# Reading the interface of a minibinder for an NlpC/P60 protein

The starting design is a 70-residue helical minibinder set against an NlpC/P60 family protein from Maricaulis, possibly a single domain of it.

Target: MTPPRGWHRPYLVTPYVWRGRDPAGWDCWGVVDWCRSKHYGRPAHSHADLYEVSSPATRGERFALQADLIGRQLVHWHPVERRPGAAILFRIAGQPVHVGLYLGQGSFLHAIAPAGYRPGTPATHLERLDDPVWANRLEGFYDSTA

Starting binder: MSERDKKLYKALVEFLEWLTGLDAEPFVKKSGDPEELYDILKEDAKNSNPEMFEKILKKHGVLKEDEELQ

Binder L16, T20, L22, A24 and F27 gather around target F63, while the backbone of binder D23 hydrogen-bonds to it. The binder's third helix lies along target A93, N136 and R137.

All structures here are computed, and each change's effect is inferred from a model's assessment of the interface, not measured. Each design is compared with the working design, the best so far, and its substitutions carry forward only if it scores higher.

## 1. What does T20->Y/L22->E do?

Binder T20 rests against target F63 and I92, and binder L22 against target W18, R62, F63 and Q66.

Result: The pair is expected to reduce affinity sharply, and the model cannot place the binder reliably. A bulky ring or a charge in this largely nonpolar patch could be responsible.

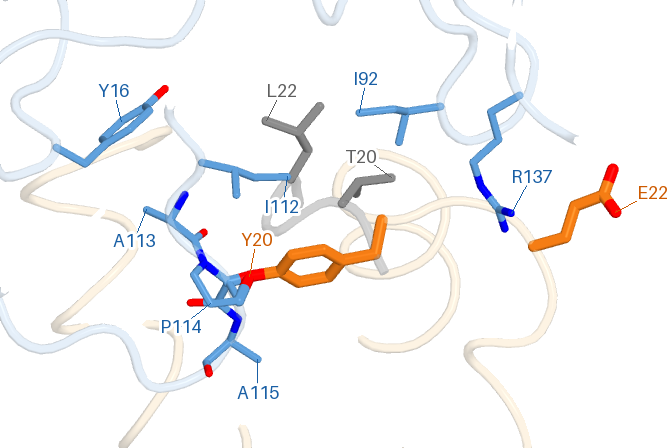
T20->Y/L22->E near target I92, P114 and R137, with old side chains gray, new ones orange and target residues blue. Here and below, any dashes link polar atoms that lie close in one sampled model; some don't hold up in repeat predictions, and the text doesn't count them.

## 2. How does N49->D fare?

N49, just past the binder's third helix, hydrogen-bonds to target R137.

Result: This is a far poorer predicted binder, with an uncertain pose. Aspartate ought to complement arginine, so the contacts offer no explanation.

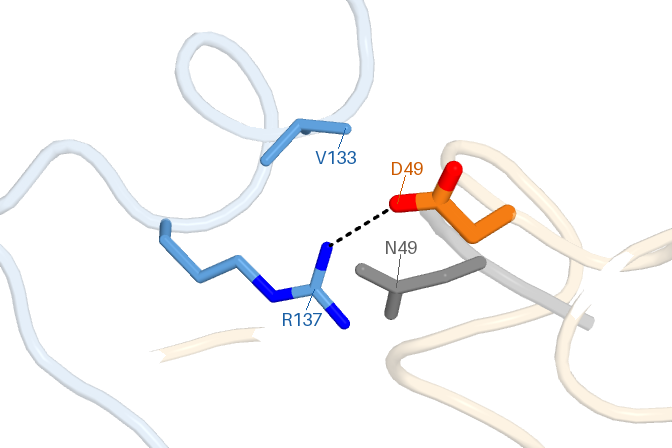
N49->D with target V133 and R137.

## 3. What follows from N47->L/N49->Q?

Binder N47 touches target N136 and bonds to it through the backbone, while N49 bonds to target R137.

Result: The change is predicted to be neutral. L47 and Q49 keep those interactions, probably because a backbone bond needs no particular side chain and glutamine retains an amide.

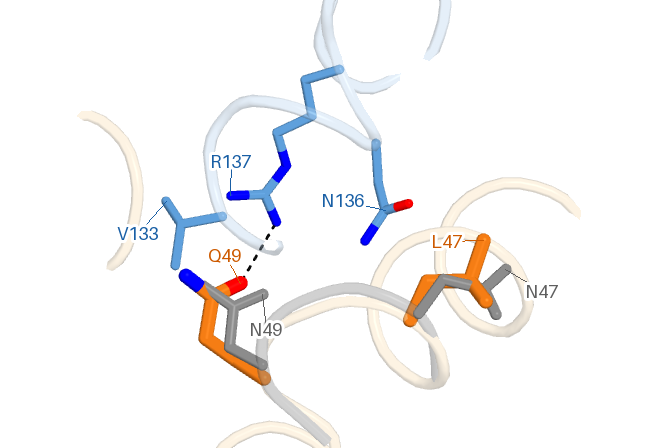
N47->L/N49->Q with target V133, N136 and R137.

## 4. What about I40->M/D44->R?

In the third helix, I40 grazes target A93, and D44 forms a salt bridge with target R137.

Result: The design scores far below the working design and has no dependable pose. Repulsion between two arginines is plausible, though the methionine may contribute.

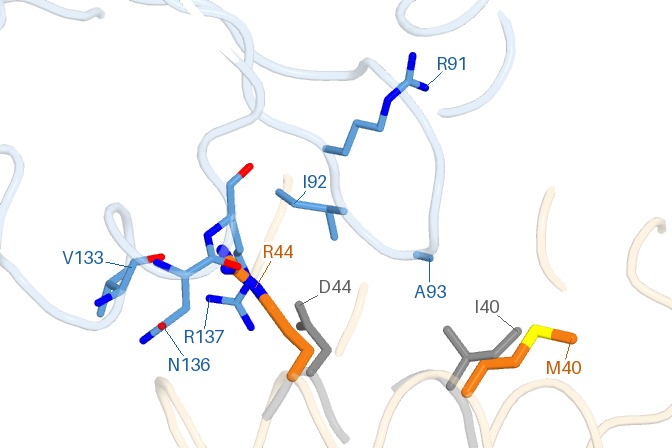
I40->M/D44->R overlaid on the earlier pose, with target I92, A93 and R137.

## 5. What does E17->D do?

E17, in the first helix, only brushes target A115.

Result: The substitution is predicted to be deleterious, and the binder's placement becomes uncertain. So faint a contact explains little, although aspartate generally suits helices less well than glutamate.

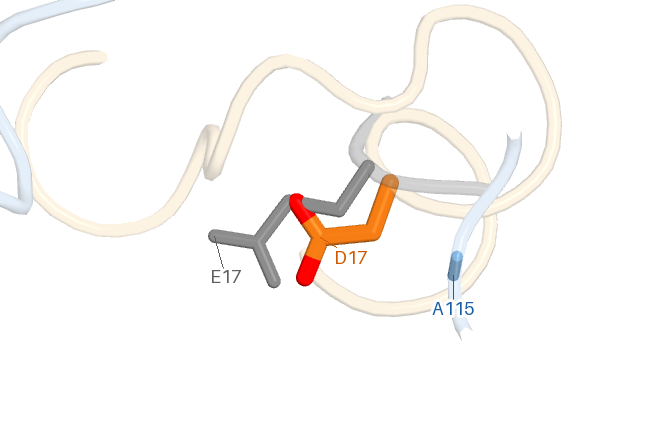
E17->D beside target A115.

## 6. How does L22->F/A45->V fare?

Binder L22 nestles among target W18, R62, F63 and Q66, while A45 has only marginal contact with target R137.

Result: Predicted affinity falls steeply, and no trustworthy pose emerges. Both residues grow, so either could cause crowding.

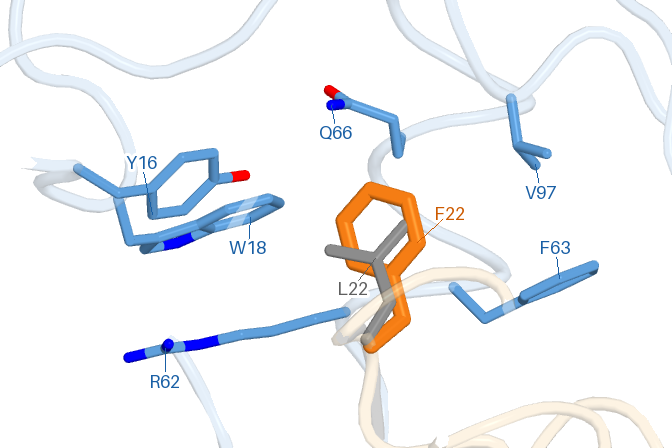
L22->F overlaid on the earlier pose, with target W18, R62, F63 and Q66.

## 7. What follows from W18->L/G21->V?

The binder's own W18 and G21 both skim target P114 and A115, with G21 also near target A113.

Result: The pair is predicted to be strongly deleterious, leaving the pose unresolved. The turn after the first helix may need glycine's flexibility, but neither substitution is tested alone.

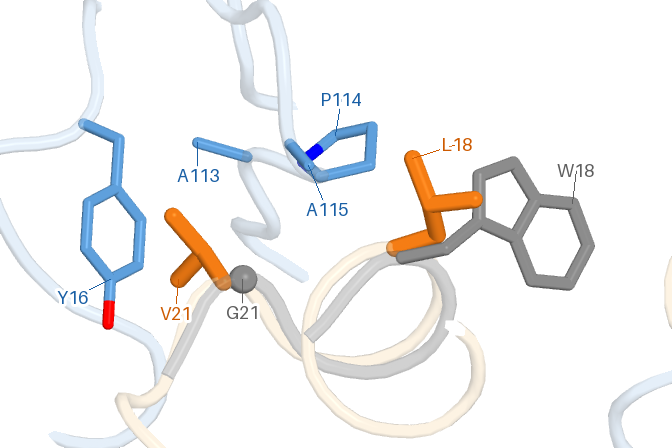
W18->L/G21->V near target A113, P114 and A115.

## 8. What about F15->Y/P26->A?

Binder F15 just reaches target R137, and P26, in the second helix, leans on target G60 and E61.

Result: The pair is expected to enhance affinity and enters the working design. Y15 hydrogen-bonds to target R137, the backbones of A26 and E25 bond to target G60, and that of D23 to target R62. Tyrosine adds a hydroxyl and alanine supplies the backbone NH that proline lacks, so both could help.

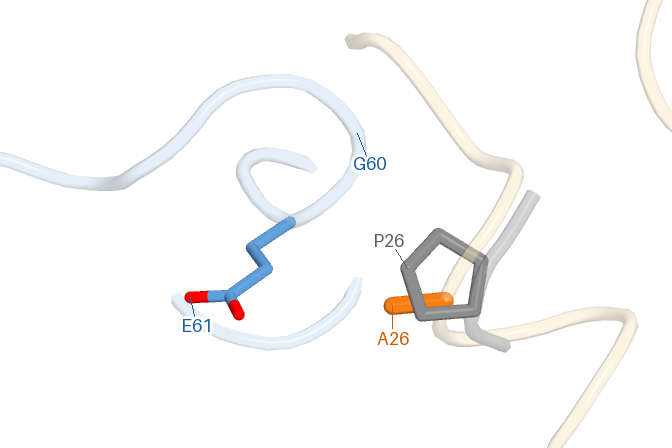
P26->A with target G60 and E61.

## 9. What does Y15->W/E25->L do?

Binder Y15 hydrogen-bonds to target R137, and E25 makes a backbone bond to target G60.

Result: Predicted affinity is about unchanged. L25 keeps the backbone bond, while W15 only grazes the arginine, suggesting that the tyrosine's bond is not essential.

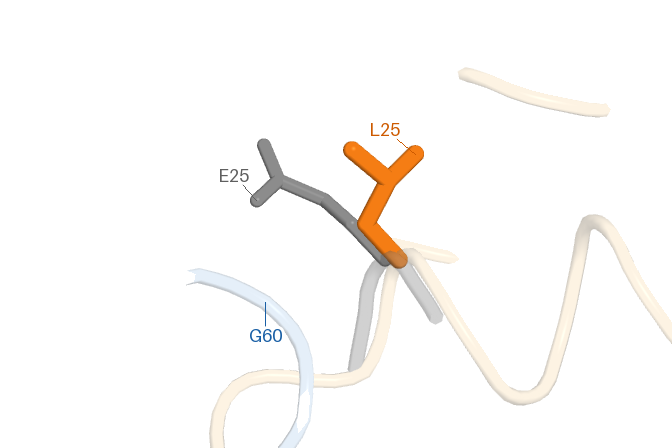
E25->L beside target G60.

## 10. How does D23->P/S48->G fare?

Binder D23 contacts target G60 and bonds through its backbone to target R62 and F63. S48 lightly touches target P132, V133, N136 and R137.

Result: The design scores level with the working design. P23 keeps the F63 bond but loses those to G60 and R62. Its packing against target R59 and R62, and a new salt bridge from binder E17 to R59, may compensate.

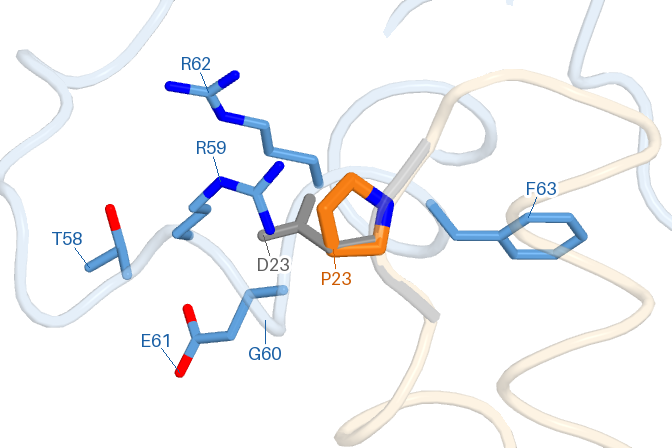
D23->P along target R59 to F63.

## 11. What follows from L37->E?

L37, in the third helix, makes glancing contact with target A93.

Result: A large loss of affinity is predicted, with no reliable pose. The leucine may support the binder's own hydrophobic core, where a charge would be costly.

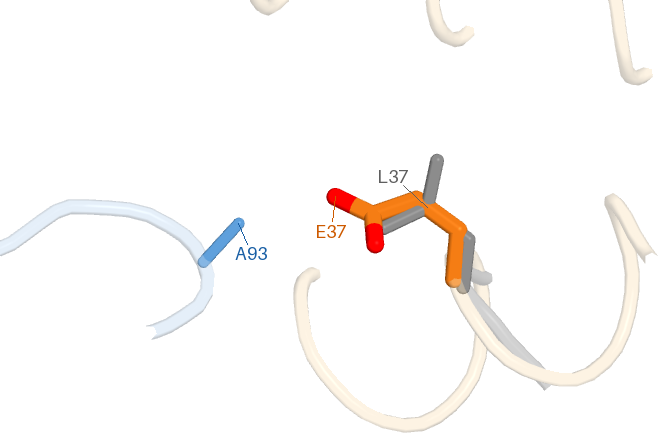
L37->E overlaid on the earlier pose, near target A93.

## 12. What about D44->E?

Binder D44 is salt-bridged to target R137.

Result: This is a better predicted binder, and E44 carries forward. It keeps the salt bridge, meets target I92 and hydrogen-bonds to the backbone of target A93, against which binder I40 now settles. The extra methylene apparently lets the same charge reach more partners.

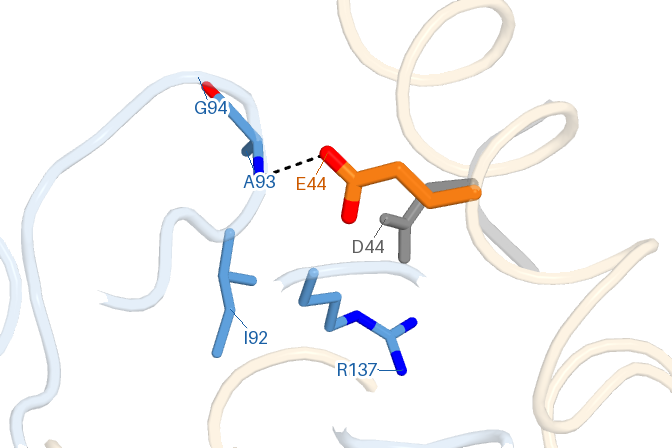
D44->E with target I92, A93, G94 and R137.

## 13. What does W18->A/N49->D do?

Binder W18 brushes target A115, and N49 hydrogen-bonds to target R137.

Result: The pair is predicted to be beneficial, and both substitutions stay. D49 forms a salt bridge with the arginine, while A18 remains peripheral. Yet N49->D alone scored far below the start in design 2. Its effect may depend on Y15, A26 or E44, or the gain may come from removing the tryptophan.

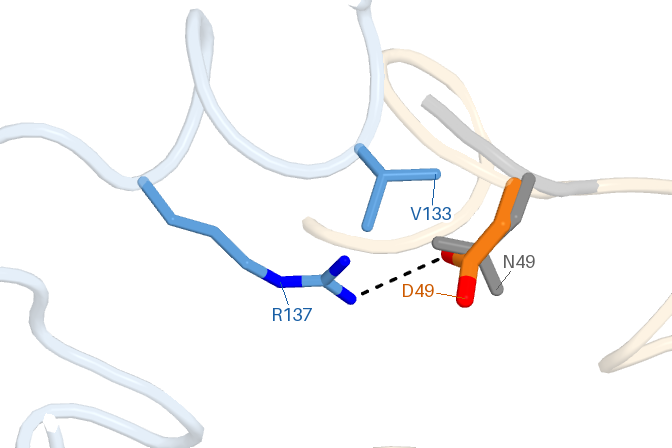
N49->D with target V133 and R137.

## 14. How does F27->Y/S48->G fare?

Binder F27 sits against target F63, A93 and Q95, while S48 lies loosely beside target P132, V133, N136 and R137.

Result: Affinity is expected to drop substantially. Y27 loses target A93, and binder N47 loses its backbone bond to target N136. Since G48 was tolerated in design 10, the added hydroxyl is the likelier cause, though the backgrounds differ.

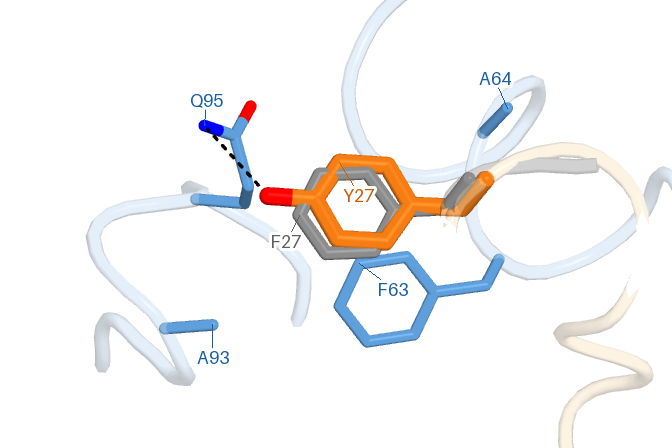
F27->Y with target F63, A93 and Q95.

## 15. What follows from A24->V/L37->Y?

Binder A24 lies against target F63, and L37 is at the fringe of target A93.

Result: The design scores well below the working design, by a wide margin, and its pose is doubtful. Either larger side chain might disrupt close packing.

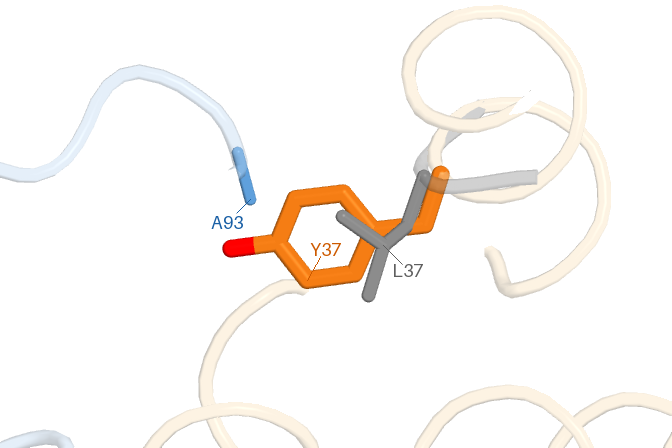
L37->Y overlaid on the earlier pose, near target A93.

## 16. What about D23->Y?

Binder D23 touches target G60 and R62, with backbone bonds to R62 and F63.

Result: The substitution is expected to reduce affinity greatly. Y23 keeps those interactions and adds target R59, so the contacts do not account for the loss. Losing the charge is an incomplete explanation, since uncharged proline was tolerated in design 10.

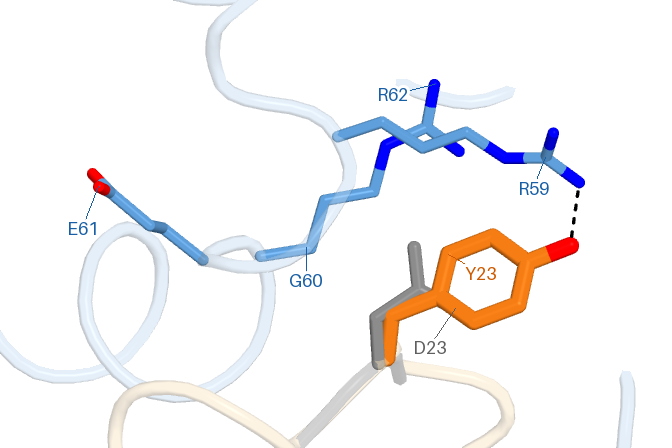
D23->Y along target R59 to R62.

## What this target wants

The best design overall is design 13, carrying F15->Y/W18->A/P26->A/D44->E/N49->D. It is a far better predicted binder than the start, with a confidently modelled interface.

Final binder: MSERDKKLYKALVEYLEALTGLDAEAFVKKSGDPEELYDILKEEAKNSDPEMFEKILKKHGVLKEDEELQ

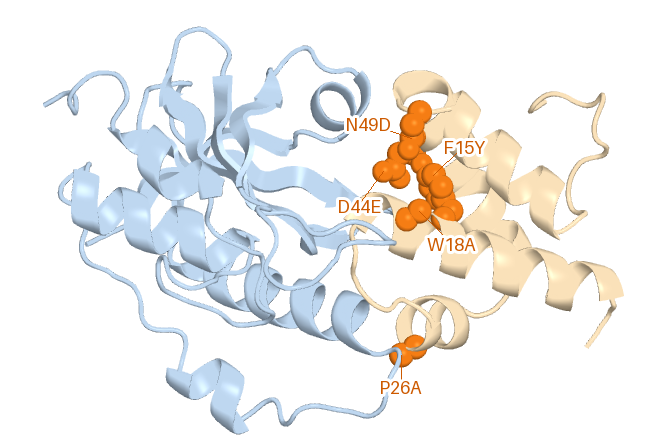
The final complex, with the target pale blue, the binder pale orange and side chains that differ from the start as orange spheres.

The predictions favor a snug, mostly nonpolar surface around target F63 and I92, supplied by binder L16, L19, T20, L22, A24 and F27. Beside it, binder positions 23, 25 and 26 pair with the backbone of target G60, R62 and F63, which argues for a residue with a free NH, such as alanine, at 26.

Around target R137, the predictions favor acidic and hydrogen-bonding groups. Glutamate at binder 44 is the only gain isolated to one substitution. Tyrosine at 15 and aspartate at 49 fit the pattern, but the former appears replaceable and the latter scores well only alongside other changes. Binder positions 25 and 47, which bond through their backbones, appear to accept leucine.

The predictions disfavor aspartate at binder 17, tyrosine at 23 and glutamate at 37. On the weaker evidence of paired substitutions, also avoid a positive charge at 44, replacing G21, and added bulk or charge around target F63.